Researcher: The surface this nanobody covers is mainly one helix and the loop after it, along with part of a strand and the tail of the chain. The target is S-adenosylmethionine:tRNA-ribosyltransferase-isomerase from Rhodanobacteraceae, possibly just one domain of it.

Target sequence: MIRRADPPRQIPVFMVQLPDDELSDTIRACVLQMLGARGTGTTIDIHDAARSVALRIGCDWRDLMRPLRTVATTMIEAGILDATQGEAAVDIRHARGPVRLRLREAAPAWPD

Starting binder: QVQLVESGGGLVQAGGSLRLSCAASGSILNILVMGWYRQAPGKQRELVATITSEGDTFYADSVKGRFTISRDNAKNTVYLQMNSLKPEDTAVYYCRHLLERRGGVFYYWGQGTQVTVSS

Co-folded model of the target and the binder:
């Protein structure tokens, strides 16, 4: 967003004004779309994820780093994502240096 | 249950065109990414094109300028318009969607449709 504007019809460039649940949902959707659009095994840099979300909602990507790390951690704990540095999986809470995200390949396809 | 059903494959001469369709049905909360993959004999399955729910598209270099992905949200259907077809486009084409349903986020695959391009 486009932060909800005080005057209607304008799209102000402001700090993030979304409720925490809505911001988390937006981050989650954006990350999943970035990873899913490029094929199996794709990784994305966590800063590029923040920039993509920031573009969608109309804010400074630096303000999204904390919420993004929180949402990514939740997704990793739920078995949806992995965090990596180089080829190695890492704990995003303790990793130093550049971190990439990827979809965990074990997520089941719908079969039955 | 979620099902993806492809259609529109067939035999066509080089230089020709085909339009593939993939209809999604079932208990779907949100479709995040829709896409097409293909697998030629003796090769690994490769991404052809994707489109997000926001309308952003991505194409493999080998099909850029010749193939166009599009969607009809009212019908939960994705299309692949394939123009200027070449024999190397011969493959089984699969739709694959990343979608959210109760229980999480999942990839779903269609059963595939054969495209054969004769010289």
């Amino acid at each position: 967003m486009i932060r909800r504007a005080d005057p209607p019809r304008q799209i102000p460039v402001f700090m993030v004004q979304l409720p925490d649940d809505e911001l988390s949902d937006t981050i989650r959707a954006c990350v999943l779309q970035m990873l899913g659009a490029r094929g199996t095994g794709t990784t994305i840099d966590i800063h590029d994820a923040a920039r993509s979300v920031a573009l969608r909602i109309g804010c400074d990507w630096r303000d999204l780093m904390r919420p993004l790390r929180t949402v990514a951690t939740t997704m990793i704990e739920a078995g949806i994502l992995d965090a990596t540095q180089g080829e190695a999986a890492v704990d995003i809470r303790h990793a130093r240096g550049p971190v990439r995200l990827r979809l965990r390949e074990a997520a089941p396809a719908w079969p039955d | 249950q979620v099902q993806l059903v492809e259609s529109g494959g067939g035999l066509v001469q080089a230089g020709g065109s085909l339009r593939l369709s993939c209809a999604a049905s079932g208990s779907i909360l949100n479709i995040l990414v829709m896409g097409w993959y293909r697998q030629a004999p003796g090769k690994q399955r490769e991404l052809v094109a994707t489109i997000t729910s926001e309308g952003d598209t991505f194409y493999a270099d080998s099909v850029k300028g010749r193939f166009t992905i599009s969607r009809d949200n009212a019908k939960n259907t994705v299309y692949l318009q394939m123009n200027s077809l070449k024999p190397e486009d011969t493959a089984v084409y699969y739709c694959r969607h990343l979608l959210e349903r109760r229980g999480g986020v999942f990839y779903y695959w269609g059963q595939g449709t054969q495209v054969t391009v004769s010289s």

Modeller: Every structure and binding outcome here is computed, and none is measured. Numbering runs sequentially along each chain, with no antibody scheme. Each mutant is built on the best design so far and compared with it.

Researcher: In the binder, CDR1 Val33 rests on target Gln33, Gly36 and Ala37, and CDR3 Tyr107 on target Leu103. Should I worry about Val33Leu with Tyr107Ser?

Modeller: No, predicted binding is about the same, so the starting design stays. Leu33 only grazes the helix, while Ser107 hydrogen-bonds to target Glu105. The binder shifts, losing Thr50's hold on target Ala37 but gaining a hydrogen bond from framework Tyr37 to the backbone of target Gly36. Gains and losses may cancel.

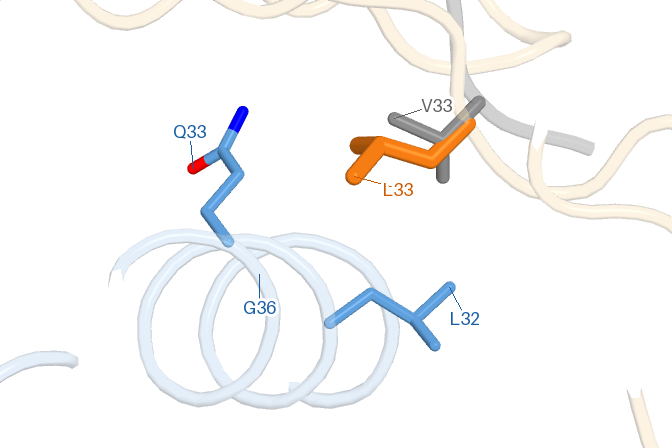
Val33Leu near target Leu32, Gln33 and Gly36, with the old binder overlaid on the new pose, the old side chain gray, the new one orange and target residues blue. Here and below, any dashes link polar atoms that lie close in one sampled model; some don't hold up in repeat predictions, and the text doesn't count them.

Researcher: CDR2 Thr50 sits against target Ala37 and hydrogen-bonds to its backbone; CDR3 Tyr108 has no regular contact. Any penalty from Thr50Val with Tyr108Val?

Modeller: Yes, a large predicted penalty, and no reliable binding arrangement emerges. Valine has threonine's shape without its hydroxyl, so the missing bond is a plausible cause, though Tyr108Val could contribute.

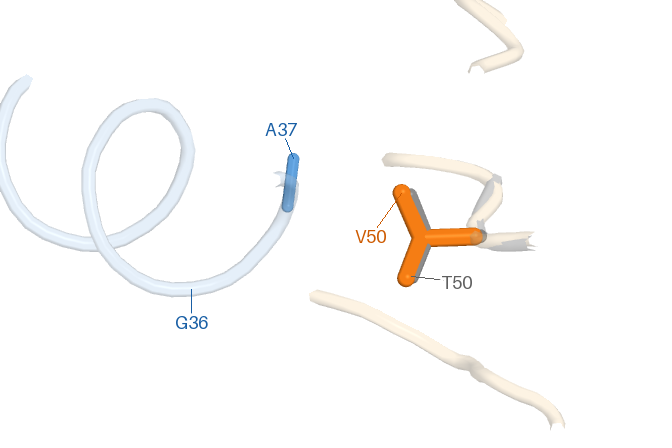
Thr50Val overlaid on the earlier pose, beside target Gly36 and Ala37.

Researcher: Binder Leu32, in CDR1, lies on target Ala29 and Leu32, next to Val33 on the helix. Weaker or stronger with Leu32Asp and Val33Gly?

Modeller: Much weaker, by prediction, with no dependable placement. A charge against nonpolar residues and a deleted side chain could each spoil the packing.

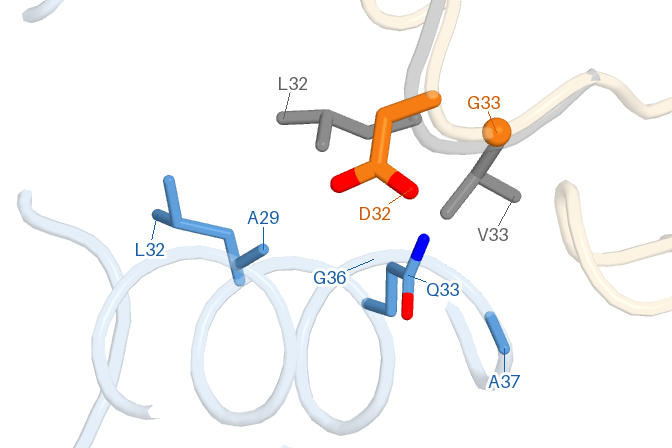
Leu32Asp and Val33Gly overlaid on the earlier pose, with target Ala29, Leu32, Gln33, Gly36 and Ala37.

Researcher: CDR2 Ser53 hydrogen-bonds to target Gln33, and Thr50 to Ala37. Is Thr50Ile with Ser53Thr tolerated?

Modeller: No, predicted affinity falls sharply and the complex becomes uncertain. Isoleucine again removes the hydroxyl at 50, but Thr53's extra methyl might also interfere.

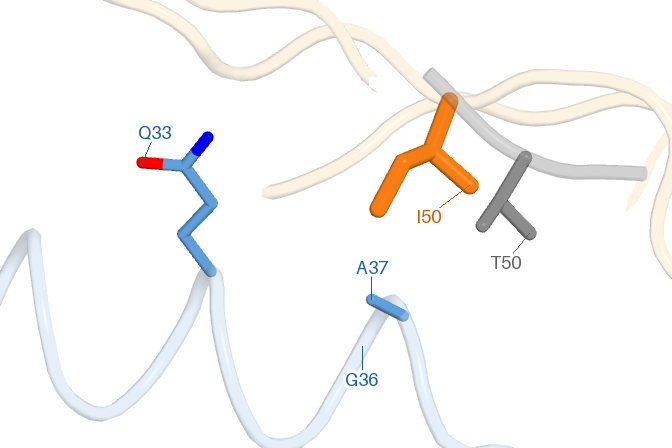
Thr50Ile with target Gln33, Gly36 and Ala37.

Researcher: In CDR3, Phe106 has no steady partner and Tyr107 leans on target Leu103. Might Phe106Tyr with Tyr107Trp wreck binding?

Modeller: No, they should enhance it, and this becomes the best design so far. Trp107 keeps Leu103 and also covers target Gly36, where the lack of a side chain may leave room for a broad ring. Tyr106 finds no steady partner, so the contacts point to tryptophan, though the pair is not separated.

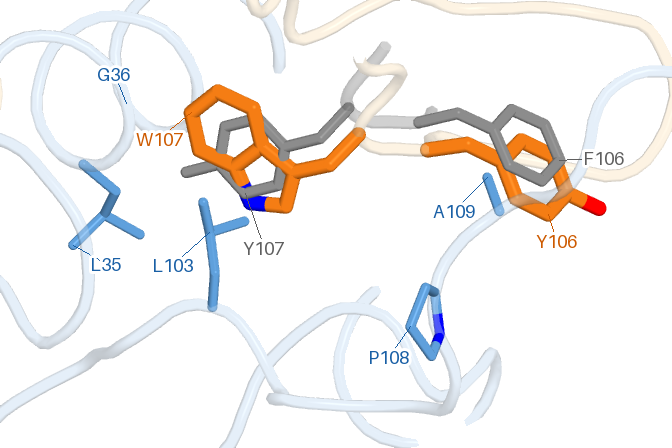
Tyr107Trp and Phe106Tyr with target Leu35, Gly36, Leu103, Pro108 and Ala109.

Researcher: Ser53 bonds to target Gln33, while CDR3 Arg101 makes no lasting contact. Is there a cost to Ser53Arg with Arg101Gly?

Modeller: Yes, binding is predicted to worsen. The binder moves, Arg53 has a backbone hydrogen bond with Gln33, and Gly101 stays unengaged. A small polar residue may fit better at 53, or glycine may loosen CDR3.

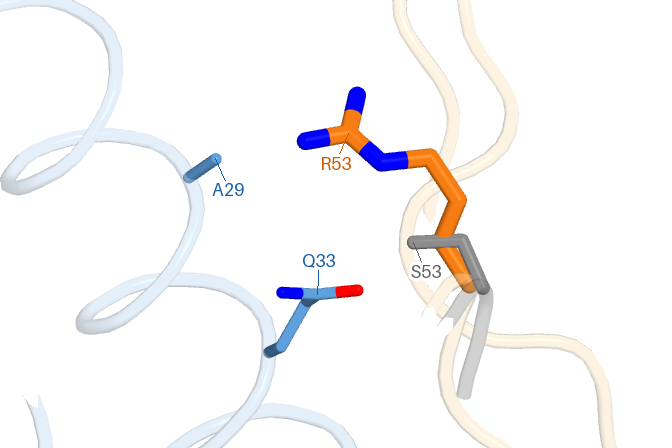
Ser53Arg near target Ala29 and Gln33.

Researcher: CDR3 Leu99 has no consistent contact with the target. Weaker or stronger with Leu99Val?

Modeller: Stronger in the prediction, so it is carried forward. Val99 has no steady contact either, but the binder resettles and Trp107 gains a hydrogen bond to target Glu105. The effect looks indirect, perhaps through the loop's shape.

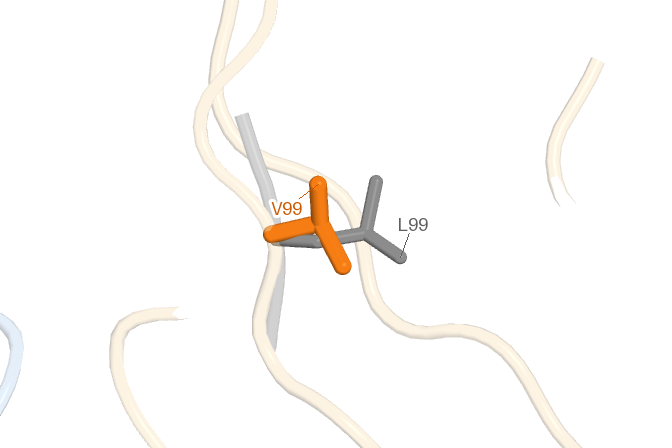
Leu99Val, with no target residue close enough to draw.

Researcher: Binder Leu32 now rests on target Leu32, and Thr50 still holds Ala37. Does affinity survive Leu32Lys with Thr50Tyr?

Modeller: No, the predicted loss is large, without a credible bound arrangement. Lysine brings charge to a greasy contact, and tyrosine's hydroxyl sits much too far out to stand in for threonine's. Either could be responsible.

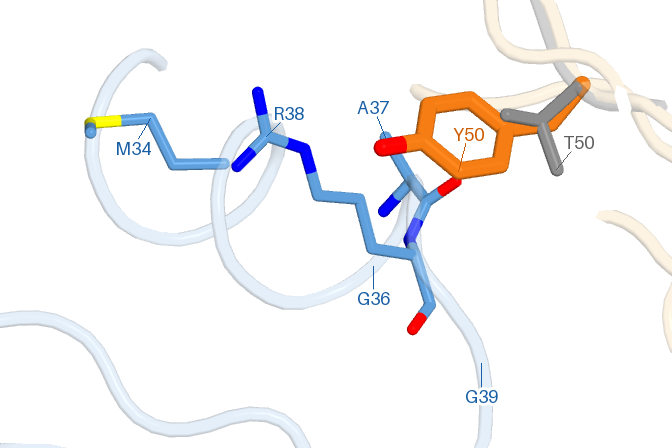
Thr50Tyr overlaid on the earlier pose, with target Met34 and Gly36 through Gly39.

Researcher: CDR2 Thr52 presses against target Gln33. Should Thr52Ser worry me?

Modeller: Yes, predicted binding is far worse, and the binder has no settled position. Serine keeps the hydroxyl and lacks only a methyl, which suggests that this group supports the packing on Gln33 or the shape of CDR2.

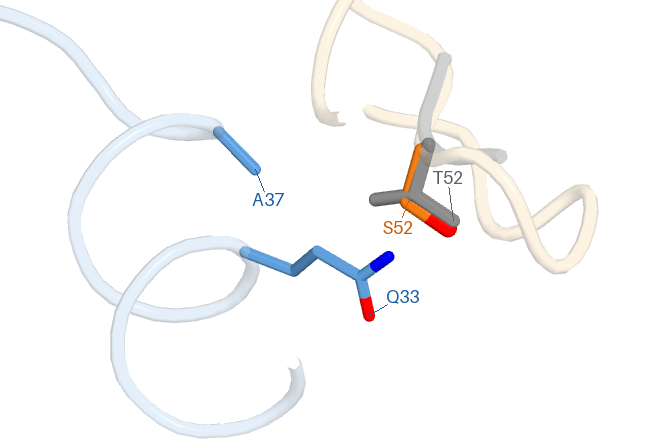
Thr52Ser overlaid on the earlier pose, beside target Gln33 and Ala37.

Researcher: CDR2 Phe58 lies against target Arg38. Any penalty from Phe58Leu?

Modeller: A heavy one in the prediction, which yields no trustworthy complex. Leucine is still hydrophobic, so what is missing is probably the flat aromatic face, a good partner for arginine.

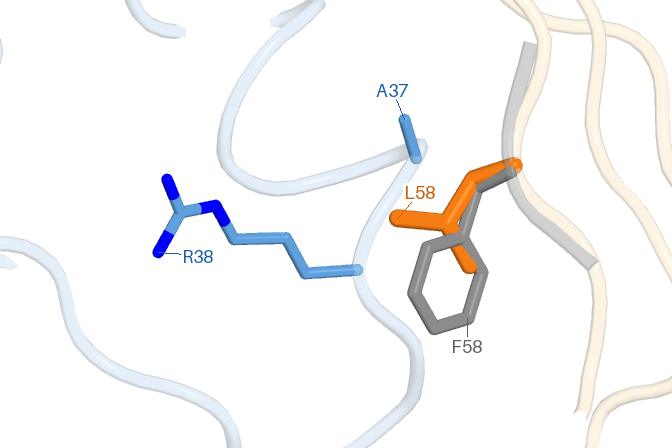
Phe58Leu beside target Ala37 and Arg38.

Researcher: Val33 contacts target Gln33 and Gly36, and CDR3 Leu98 contacts target Leu32 and Leu103. Which way does binding go with Val33Ala and Leu98Phe?

Modeller: It is predicted to be much weaker, with the docking unresolved. Alanine may leave a gap and phenylalanine may crowd the target's leucines, but their effects cannot be told apart.

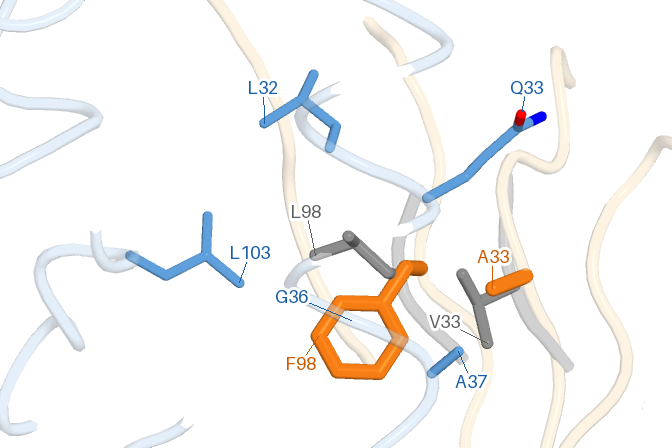
Leu98Phe and Val33Ala overlaid on the earlier pose, with target Leu32, Gln33, Gly36, Ala37 and Leu103.

Researcher: Trp107 covers target Gly36 and Leu103 and bonds to Glu105, while Phe58 meets Arg38. Is Phe58Leu with Trp107Tyr tolerated?

Modeller: No, computed affinity drops steeply and no convincing complex forms. Phe58Leu does that alone, so this says little about Tyr107.

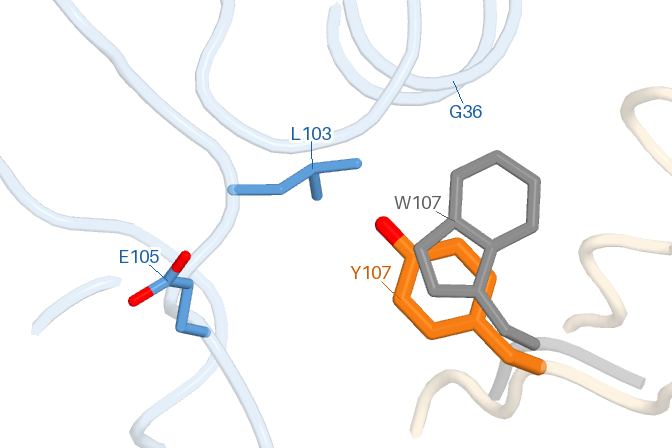
Trp107Tyr with target Gly36, Leu103 and Glu105.

Researcher: Could Phe58Gln, putting an amide where the ring meets target Arg38, damage binding?

Modeller: Yes, severely, according to the prediction, and the binder's placement is again unreliable. Glutamine could in principle hydrogen-bond to arginine, but it appears no better than leucine at replacing the ring.

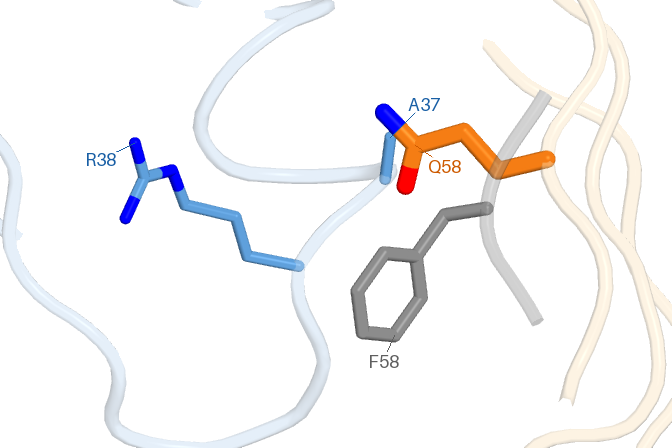
Phe58Gln beside target Ala37 and Arg38.

Researcher: With Ser53 bonded to target Gln33 and Phe58 on Arg38, is there a price for Ser53Gln with Phe58Arg?

Modeller: Yes, a large predicted one. Gln53 merely brushes Gln33, and Arg58 lies against Arg38, bringing positive charges together. The binder shifts, parting Val105 from target Ile80 and Trp107 from Glu105. Repulsion and the lost ring are likely contributors, as is the lost bond at 53.

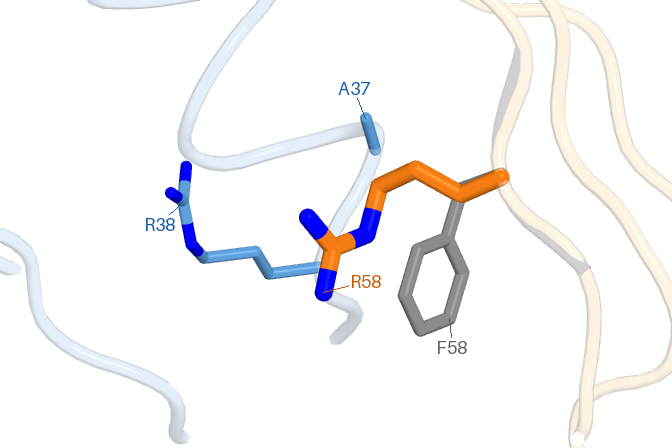
Phe58Arg near target Ala37 and Arg38, with the old binder overlaid on the new pose.

Researcher: CDR3 Glu100 only skims target Arg28, and Tyr108 has no regular partner. Weaker or stronger with Glu100Asp and Tyr108Leu?

Modeller: Stronger, as modelled, making this the best design so far. Asp100 forms a salt bridge with Arg28 and packs against it and target Leu32. The binder shifts, and Leu108, Val2, Val99 and Arg101 gather on target Trp110. Target Glu105 loses its links to binder Arg96 and Trp107. A better-placed charge and the cover over Trp110 seem to outweigh that, though neither mutation can take sole credit.

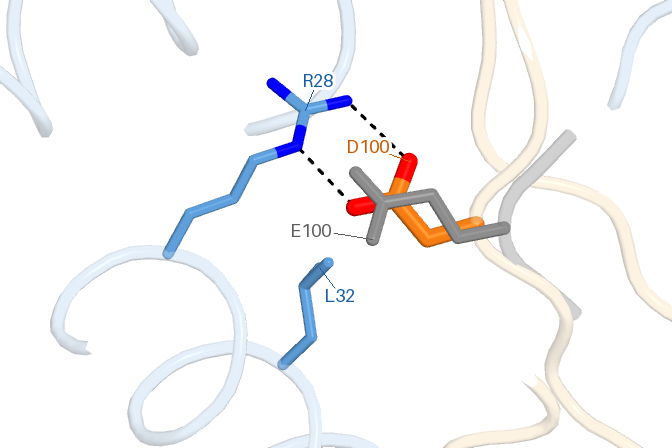
Glu100Asp with target Arg28 and Leu32.

Researcher: CDR3 Gly103 and Gly104 have no steady contacts. Are Gly103Arg and Gly104Lys tolerated together?

Modeller: Yes, with predicted affinity about unchanged, so they are not kept. Arg103 makes a salt bridge with target Asp25 and a backbone hydrogen bond with Arg28, but sits near Arg28's like charge. Lys104 just grazes Arg28. Binder Val2, Val99 and Arg101 leave Trp110, possibly offsetting the gains.

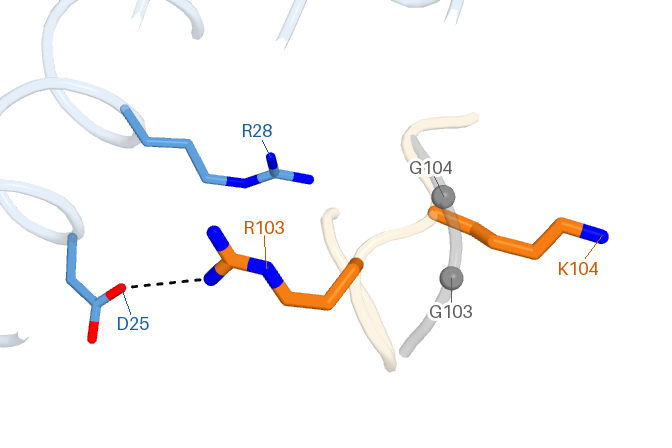
Gly103Arg and Gly104Lys with target Asp25 and Arg28.

Researcher: Should I be concerned about Gly104Lys alone, at that unengaged glycine?

Modeller: No, it seems to leave predicted binding alone, and the best design so far stands. Lys104 finds no stable partner. Binder Tyr106 loses contact with target Pro108 and Ala109, at no evident cost.

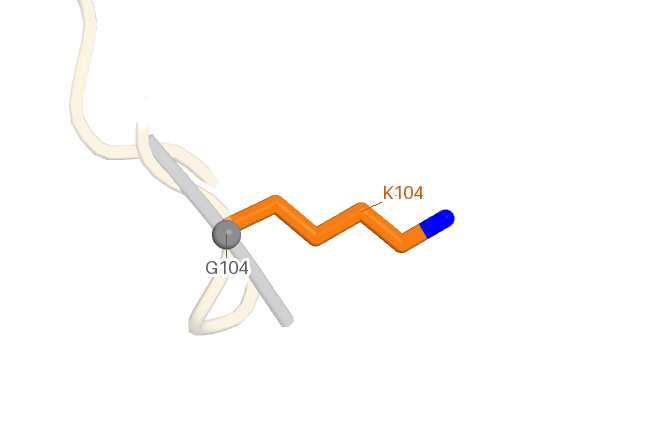
Gly104Lys, with no target residue within drawing range.

Researcher: Any penalty from Gly103Arg alone, replacing the other free glycine?

Modeller: None predicted, and no bonus, so it is not adopted. Binder Leu32 gains a backbone hydrogen bond with target Gln33, but Arg103 holds no steady contact. Its earlier bridge to Asp25 therefore looks undependable.

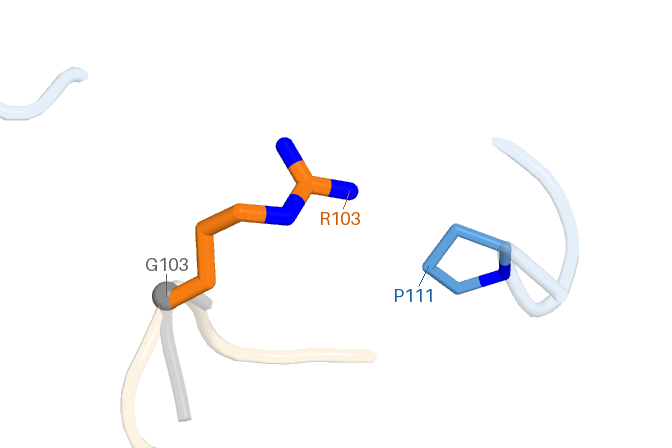
Gly103Arg near target Pro111.

Researcher: CDR2 Thr57, like Gly104, has no regular target contact. Weaker or stronger with Thr57Leu and Gly104Lys?

Modeller: Neither, by prediction, and the best design so far remains. Leu57 stays unengaged and Lys104 hardly reaches target Arg28. Binder Gly103 gains a backbone hydrogen bond with Arg28, while Val99 leaves Trp110 and Tyr106 leaves Pro108 and Ala109. Both mutated positions seem peripheral.

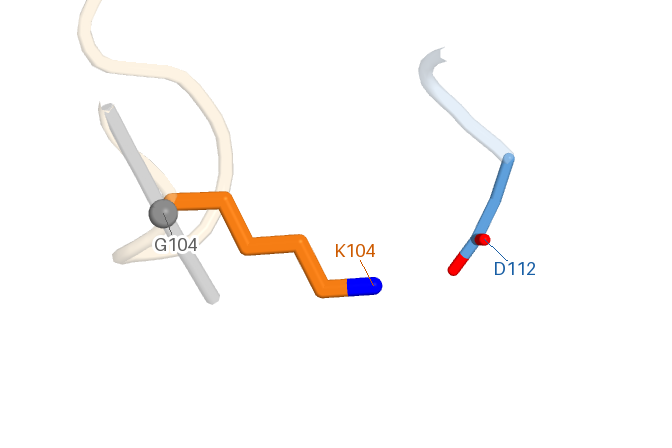
Gly104Lys near target Asp112.

Researcher: Which design comes out best overall?

Modeller: The one carrying Leu99Val, Glu100Asp, Phe106Tyr, Tyr107Trp and Tyr108Leu, all in CDR3. It is predicted to bind far better than the start, with a confidently modelled interface.

Final binder: QVQLVESGGGLVQAGGSLRLSCAASGSILNILVMGWYRQAPGKQRELVATITSEGDTFYADSVKGRFTISRDNAKNTVYLQMNSLKPEDTAVYYCRHLVDRRGGVYWLWGQGTQVTVSS

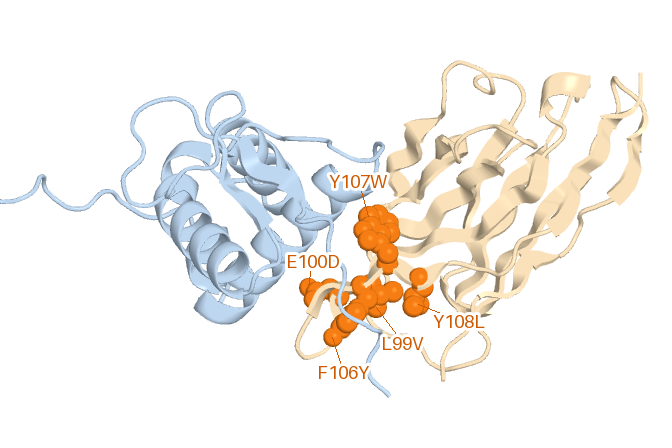
The final complex, with the target pale blue, the binder pale orange and side chains that differ from the start as orange spheres.

Researcher: What does this target want from a binder?

Modeller: The predictions favor keeping CDR2's close fit. The clearest cases are the aromatic Phe58 against target Arg38 and Thr52, with its methyl, against target Gln33. Paired mutations also support small hydroxyl side chains at 50 and 53, bonding to the Ala37 backbone and Gln33, and medium aliphatic ones at binder 32, 33 and 98 along the helix.

In CDR3, they favor tryptophan at 107 over target Gly36 and Leu103, a short acid at 100 facing Arg28, and Val99, Tyr106 and Leu108 around Trp110, with Tyr106 also lining the neighboring prolines. Of these, only Val99 is shown to help on its own.

They argue against losing the ring at 58 or the methyl at 52 and, less directly, against replacing Thr50, putting charge at binder 32 or shrinking Val33. Added positive charge at binder 103 or 104 brings no predicted benefit.